# An antibody Fv against ribosomal protein S24e

The target is 30S ribosomal protein S24e from Methanomicrobiaceae, a component of the small ribosomal subunit.

Target sequence: MDIDFSRYEREEERRRIEIDFTARFVGPIPSRSEIVDALALLSGADPASVVLDRLSPRAKKGEVRGKARVYDDAAARSAGER

Starting Fv: VH: EVQLVQSGAEVKKPGESLKISCKGSGYNLFLLFMGWVRQMPGKGLEWMGLIDLYDLDTEYSPSFQGQVTISADKSITTAYLQWSSLKASDTAMYYCARTDPDTIETYVSWGQGTLVTVSS VL: DIVMTQTPLSSPVTLGQPASISCRSSQSLFHEVFGTYLSWLQQRPGQPPRLLIYEVSNRASGVPDRFSGSGAGTDFTLKISRVEAEDVGVYYCMQVLKSPYTFGGGTKVEIK

Modelled complex:
């Protein structure tokens, strides 16, 4: 799975990074956990700090687009995701 | 509350061409899909197809494939629906609708509609 | 194509009373990655459609809480807890999981 970011922006007040991504793959659509793991790897973050948001309802062959957030720590995540 | 603004009503004869427009606002095109929906007089809604404003890729319902052309000018956030040769059966209200690029809600915003009347 | 079947076709209701609209899909609208992509639209007389509910049960911005959606798989319901005069119109379910996107046939809600 190969991921490109069209948005990768620090939101300091919420202690998180805002991500718009395109995931390209061969074969079946990746699971949400596979996408989270890839985003965590690319961001240098723990998977537990990654929140995968909504995915595009329209899937192209070999491509999925969506939004995610990467929090600095558990406290930031708890505050942001209540 | 963002409204799509469609081009005005059209009265045409069979065999004539037509291109109608749907103008949106904003410049974040990521996950911005614009779709076209037909409503024949007194009938329900029919999805015709969509265009992805990020890469201009199109998708058509099989019922409309080859019958219309969907295009866009992403520099002005505008989608188009086009016929090369209108038929009387094309008489309908045509709506455009779009996704919300921030929340990814599908067809969150709708145009006011363009009435197309095709008669001799 | 996913066929969407709505019942009833017409729902005359007394002002202030509840209304319930059913939508059934010919195949499951659940996807493990995407979720359940079922929406409800309202079309008031002479107006364009308006998004009411997305992803089964989420109210769109500005939609009153008297509107609620529920369901799973192939069976979905839109409820209006207390019908008001402004709720007159045609309601459509729509699936946006698999192309071509398809609508139910519509349910006309009117005050009797």
């Amino acid at each position: 799975m190969d991921i490109d970011f069209s948005r990768y922006e620090r939101e300091e007040e919420r202690r998180r990074i805002e991500i718009d991504f395109t995931a390209r793959f061969v074969g079946p659509i990746p699971s949400r956990s596979e996408i989270v793991d890839a985003l965590a790897l690319l961001s240098g973050a723990d998977p537990a700090s990654v929140v995968l948001d909504r995915l595009s309802p329209r899937a192209k062959k070999g491509e999925v687009r969506g939004k995610a957030r990467v929090y600095d720590d558990a406290a930031a995540r708890s505050a942001g995701e209540r | 509350e963002v409204q799509l603004v469609q081009s005005g009503a059209e009265v045409k004869k069979p065999g004539e061409s037509l291109k109608i427009s749907c103008k949106g606002s904003g410049y974040n095109l990521f996950l911005l899909f614009m779709g076209w929906v037909r409503q024949m007089p007194g009938k329900g809604l029919e999805w015709m197809g969509l265009i992805d404003l990020y890469d201009l890729d199109t998708e058509y319902s099989p019922s409309f494939q080859g019958q219309v052309t969907i295009s866009a000018d992403k520099s002005i956030t505008t989608a188009y629906l086009q016929w090369s040769s209108l038929k009387a059966s094309d008489t309908a209200m045509y709506y455009c609708a779009r996704t919300d690029p921030d929340t990814i809600e599908t067809y969150v915003s709708w145009g006011q509609g363009t009435l197309v009347t095709v008669s001799s | 194509d996913i066929v969407m079947t709505q019942t009833p076709l017409s729902s005359p209701v007394t002002l202030g009373q509840p209304a319930s609209i059913s939508c059934r899909s010919s195949q499951s609208l659940f996807h493990e990655v995407f979720g359940t992509y079922l929406s409800w639209l309202q079309q008031r007389p002479g107006q364009p459609p308006r998004l009411l509910i997305y992803e089964v049960s989420n109210r769109a911005s500005g939609v009153p809480d008297r509107f609620s959606g529920s369901g799973a798989g192939t069976d979905f319901t839109l409820k209006i807890s207390r019908v008001e005069a402004e709720d007159v119109g045609v309601y459509y379910c729509m699936q946006v999981l698999k192309s071509p996107y398809t609508f139910g046939g519509g349910t006309k809600v009117e005050i009797k």

The site centres on the target's strand and loop from R54 to K60 and the strand from V64 to K67, both rich in basic residues. Target S6 and D20 lie toward VH, and I29 and R32 toward VL. Numbering runs sequentially along each chain rather than following an antibody scheme. All structures and binding effects here are computed predictions, with no laboratory measurement behind them.

## Around the target's central loop and strands

The first candidate combines E to Q at VH position 59 with Y to F at VL position 37, and scores level with the starting design. VH Q59 gives up a salt bridge to target R58, while VH D52 gains one, perhaps in compensation. VL F37 still rests on target P57 but lacks the hydroxyl that bonded to the L55 backbone. Neither replacement is kept.

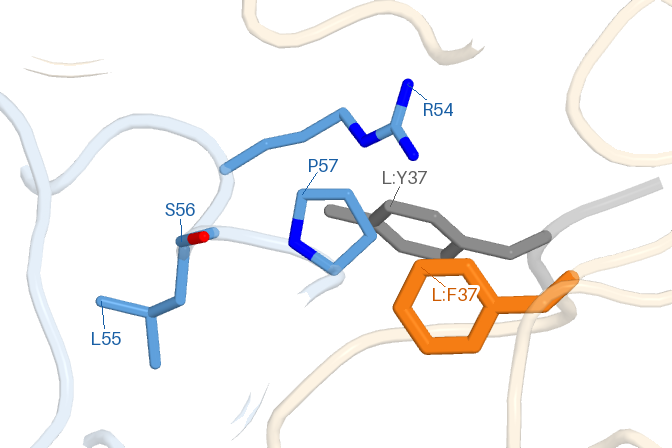
Y to F at VL position 37 beside target R54 to P57, with the old side chain gray, the new one orange and the target's residues blue. These views use one predicted model apiece and draw its polar contacts as dashes; the text goes by what most predictions agree on, which may be fewer bonds.

F to R at VL position 34 leaves the predicted binding about the same. The phenylalanine lies against target I29, L55, S56 and A59, whereas the arginine packs only against P57, and some other contacts fall away. New salt bridges from VH aspartates to target R58 and K61 may offset these losses. The starting design stays.

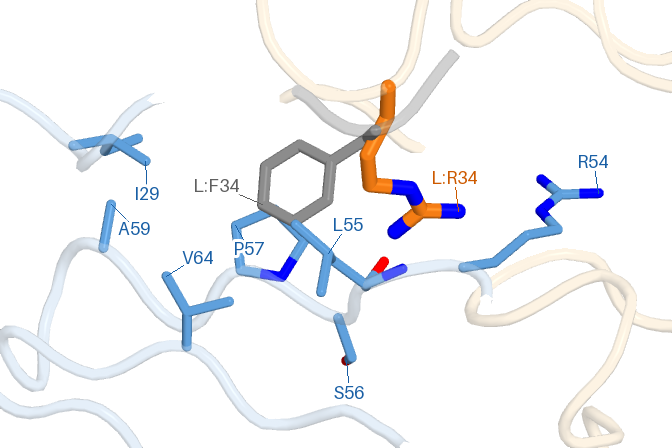
F to R at VL position 34, among target I29, L55, S56, P57 and A59.

Pairing F to R at VH position 30 with Y to K at VL position 37 makes the Fv less likely to bind, by the model. The VH ring originally covers target D20, F21 and R65, and the VL ring meets P57. This candidate cannot be placed reliably and is dropped. Trading rings for positive charges near a basic surface is a plausible cause, but neither replacement can be singled out.

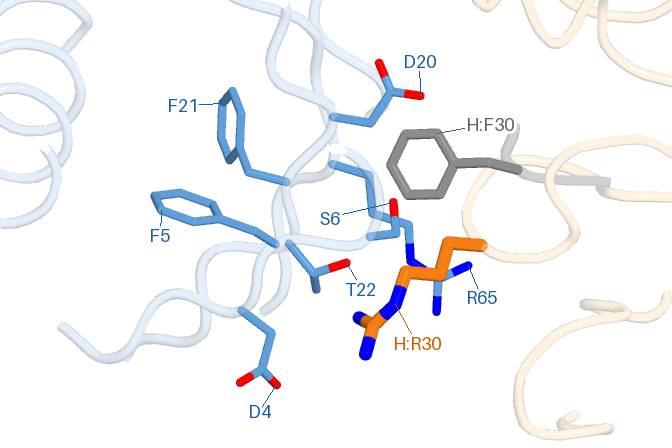
F to R at VH position 30, near target S6, D20, F21 and R65.

Y to F at VL position 101 is predicted to be harmless, though it brings no gain and is not kept. The tyrosine only grazes target P57 and R58, and the phenylalanine makes no lasting contact, so the hydroxyl probably contributes little.

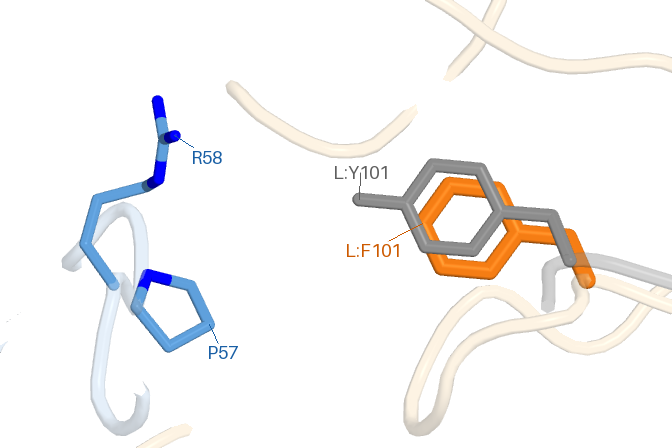
Y to F at VL position 101, with target P57 and R58.

## The VH loops and their surroundings

With T to S at VH position 103 and I to F at VH position 104, the modelled interface holds steady. The serine makes a backbone hydrogen bond with target R54, which the threonine only brushed. The ring keeps the isoleucine's contacts with target R54 and L55 and extends to G66 and K67. The added contacts yield no evident advantage, and the pair is set aside.

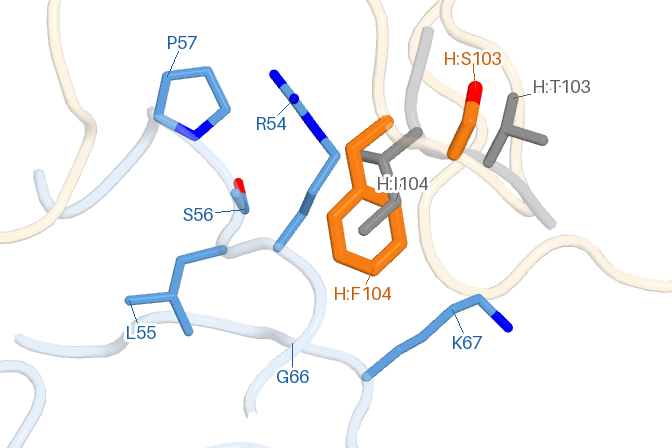
T to S at VH position 103 and I to F at VH position 104, by target R54, L55, G66 and K67.

D to W at VH position 55 scores below the starting design, still the best design so far. The aspartate forms a salt bridge with target K60, while the tryptophan variant has no dependable bound arrangement. Lost charge pairing, added bulk or both could be responsible.

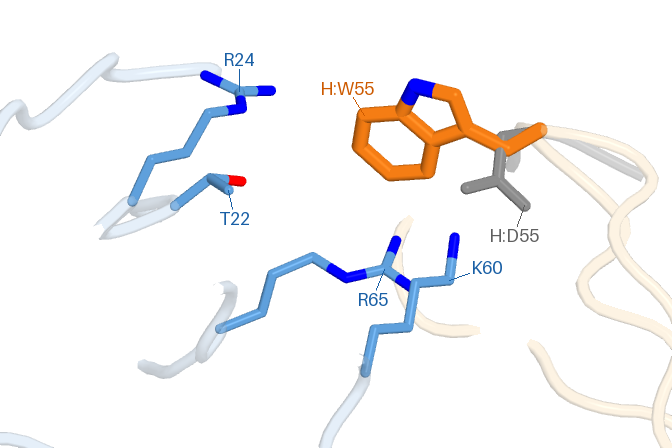
D to W at VH position 55, laid onto the earlier design's pose near target T22, R24, K60 and R65.

T to E at VH position 58, together with Y to L at VL framework position 54, makes little difference to the prediction. Neither original residue holds a contact, and the new ones merely skim target R58 and R54, respectively. Both positions appear peripheral, and the originals remain.

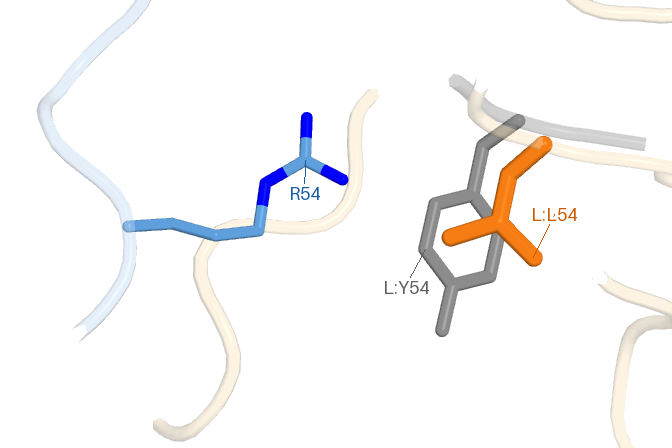
Y to L at VL position 54, beside target R54.

The candidate with Y to N at VH position 54 scores on a par with the best design so far and is not adopted. The tyrosine lies at the fringe of target S6 and R65, and the asparagine just reaches R65. There seems to be little packing to lose here.

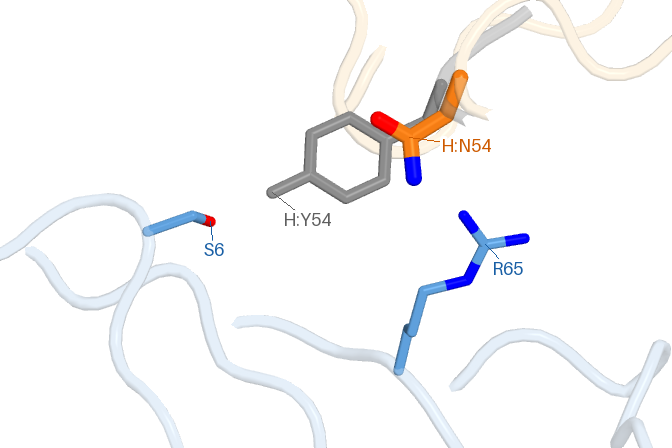
Y to N at VH position 54, with target S6 and R65.

When F to E at VH position 30 accompanies E to Y at VH position 59, the modelled interface deteriorates. The pair removes the ring that lay on target D20, F21 and R65 and the acid that paired with R58. No trustworthy pose emerges, and the candidate is discarded. Both candidates lacking VH F30 have fared poorly, which suggests that the ring matters, although each carries a second replacement.

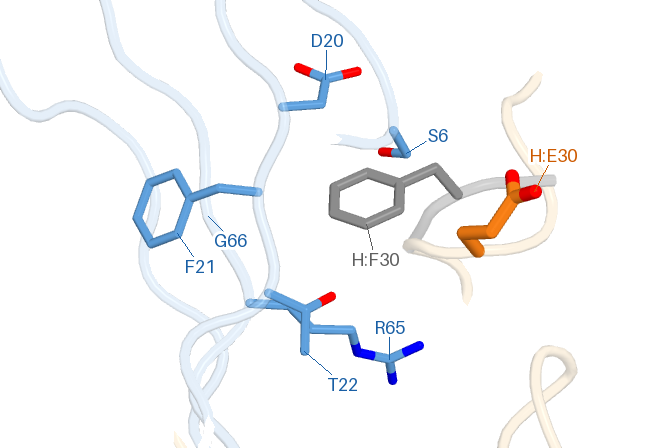
F to E at VH position 30, near target D20, F21, T22 and R65.

## CDR-L1 and CDR-H3 at target R54 and P57

Y to V at VL position 37 is predicted to be neutral and is not retained. The short valine loses both the hydrogen bond to the target's L55 backbone and the packing against P57. Those tyrosine contacts therefore seem dispensable.

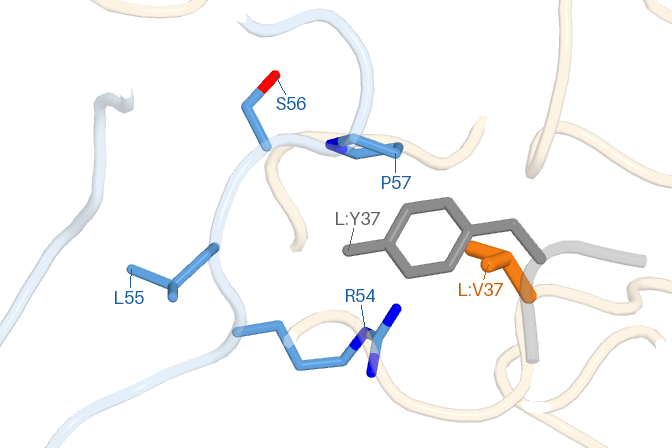
Y to V at VL position 37, alongside target R54 to P57.

Y to W at VL position 37 improves the modelled interface. Tryptophan also forgoes the bond to target L55, but it keeps P57 and adds packing against R54, while VH D52 gains a salt bridge to target R58. A broad indole suits both a proline ring and an arginine side chain, and its reach may explain why it helps where valine does not. This becomes the best design so far.

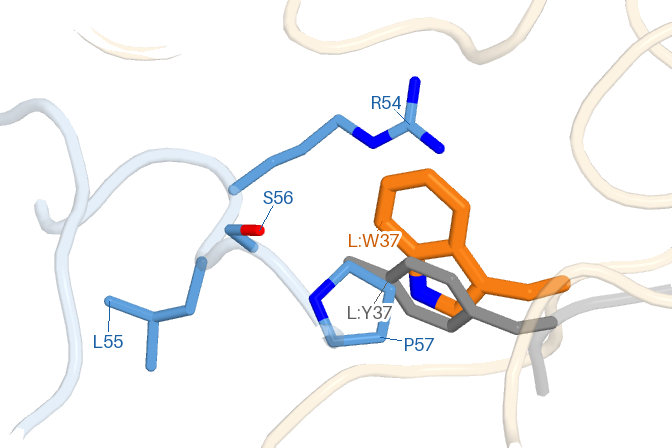
Y to W at VL position 37, alongside target R54 to P57.

On this new background, I to F at VH position 104 is predicted to be harmful. The isoleucine here touches target R54, S56 and K67; the ring meets R54, L55, G66 and K67. Elsewhere, VH L50 leaves target R58, and VH D55 switches from target K60 to K61, so the ring may be shifting the fit. Its earlier neutral showing came with VH S103 and VL Y37, and either difference could matter. The isoleucine stays.

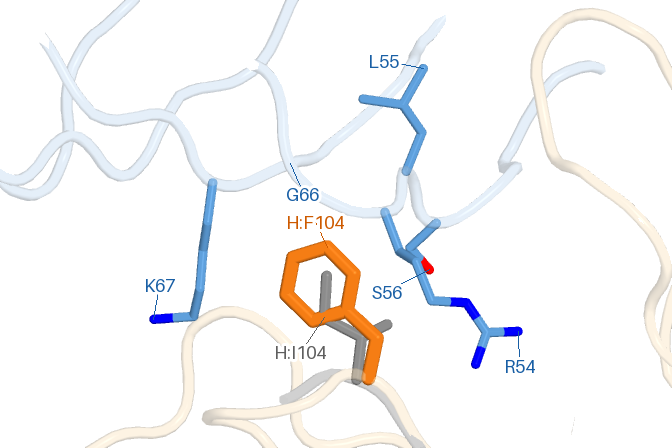
I to F at VH position 104, among target R54, L55, S56, G66 and K67.

E to R at VH position 105, combined with W back to Y at VL position 37, scores below the best design so far. VH E105 forms a salt bridge with target R54, whereas the arginine settles against P57. The restored tyrosine only brushes target L55, and VH F33 and L50 lose their hold on target R58. Both replacements remove a partner of target R54, a likely cost that cannot be apportioned between them. Neither is kept.

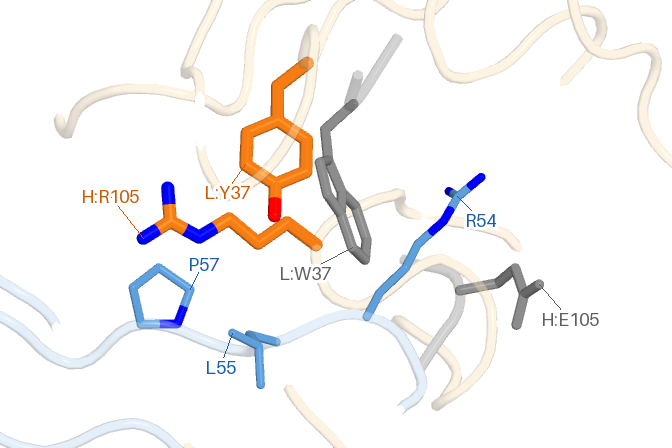
W to Y at VL position 37 and E to R at VH position 105, with target R54, L55 and P57.

## Target R58 and the flanks of the site

N to Y at VH position 28 and Y to D at VL position 101 together make the Fv more likely to bind, by the model. Where the asparagine had no stable contact, VH Y28 hydrogen bonds to target S6 and D20. VL D101 turns a glancing contact with target R58 into a salt bridge. That arginine also gains a hydrogen bond from VH Y107 while losing its bridges to VH D52 and D57. Longer reach, charge pairing or both may account for the gain, and both replacements are carried forward.

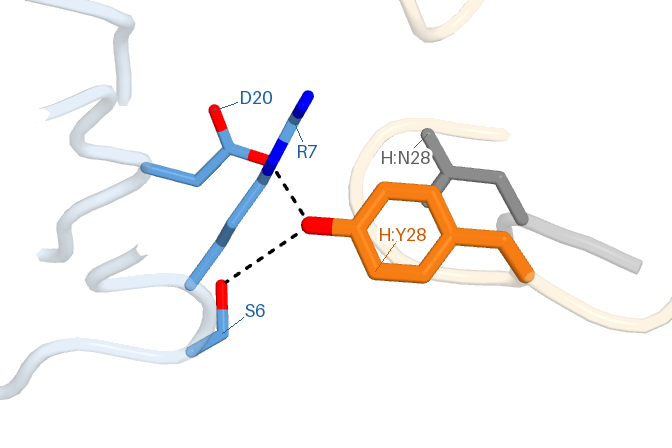
N to Y at VH position 28, near target S6, R7 and D20.

With V to G at VL position 33, the modelled interface deteriorates sharply. The valine sits against target I29 and makes a backbone hydrogen bond with R32; the glycine keeps neither contact and scarcely reaches L55. Packing also thins at target A59, K60 and G66. Glycine probably removes a hydrophobic anchor and loosens the loop, so the valine is retained.

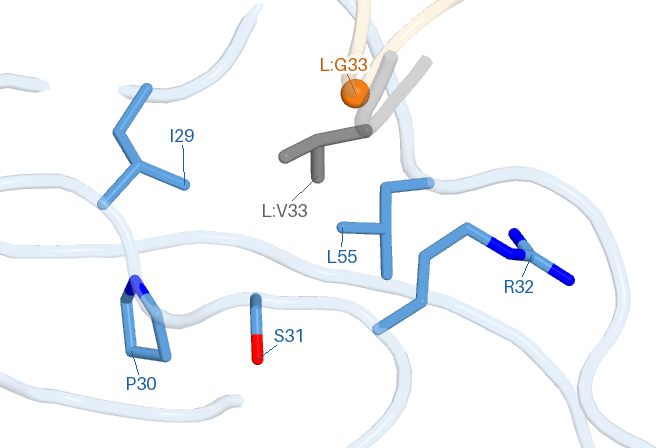
V to G at VL position 33, by target I29, P30, S31, R32 and L55.

## The whole interface

The best design overall carries Y to W at VL position 37, N to Y at VH position 28 and Y to D at VL position 101. It scores far above the starting design, and its predicted interface is moderately confident.

Final Fv: VH: EVQLVQSGAEVKKPGESLKISCKGSGYYLFLLFMGWVRQMPGKGLEWMGLIDLYDLDTEYSPSFQGQVTISADKSITTAYLQWSSLKASDTAMYYCARTDPDTIETYVSWGQGTLVTVSS VL: DIVMTQTPLSSPVTLGQPASISCRSSQSLFHEVFGTWLSWLQQRPGQPPRLLIYEVSNRASGVPDRFSGSGAGTDFTLKISRVEAEDVGVYYCMQVLKSPDTFGGGTKVEIK

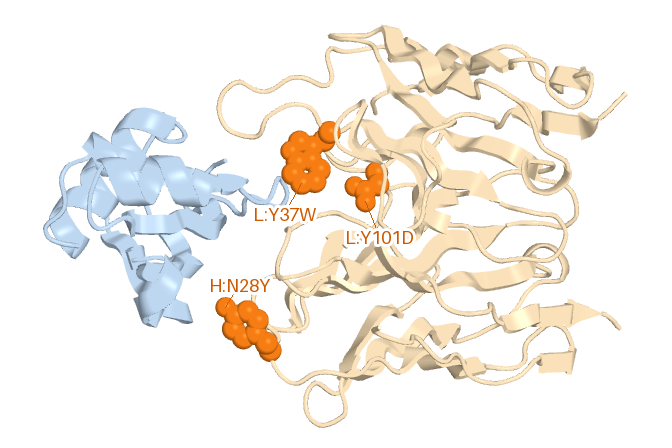
The whole final complex, with the target pale blue, the binder pale orange and the side chains that differ from the start as orange spheres.

The predictions favor acids facing the target's basic side chains: VH D52 at K60 and R65, VH D55 at K60, VH E105 and VL E55 at R54, and VL D101 at R58. They also favor hydrophobic packing around those charges, with a large aromatic at VL position 37 across target R54 and P57, valine at VL position 33 against target I29, and probably a ring at VH position 30. A long hydrogen-bonding side chain at VH position 28 fits too, though its benefit is not separated from that of VL D101.

VH positions 54 and 58 and VL positions 34 and 54 tolerate the replacements tried. The predictions argue most strongly against glycine at VL position 33, and also against tryptophan at VH position 55 and phenylalanine at VH position 104 alongside VL W37. Positive charges at VH positions 30 and 105 or VL position 37 look unfavorable as well, though that evidence comes only from paired replacements.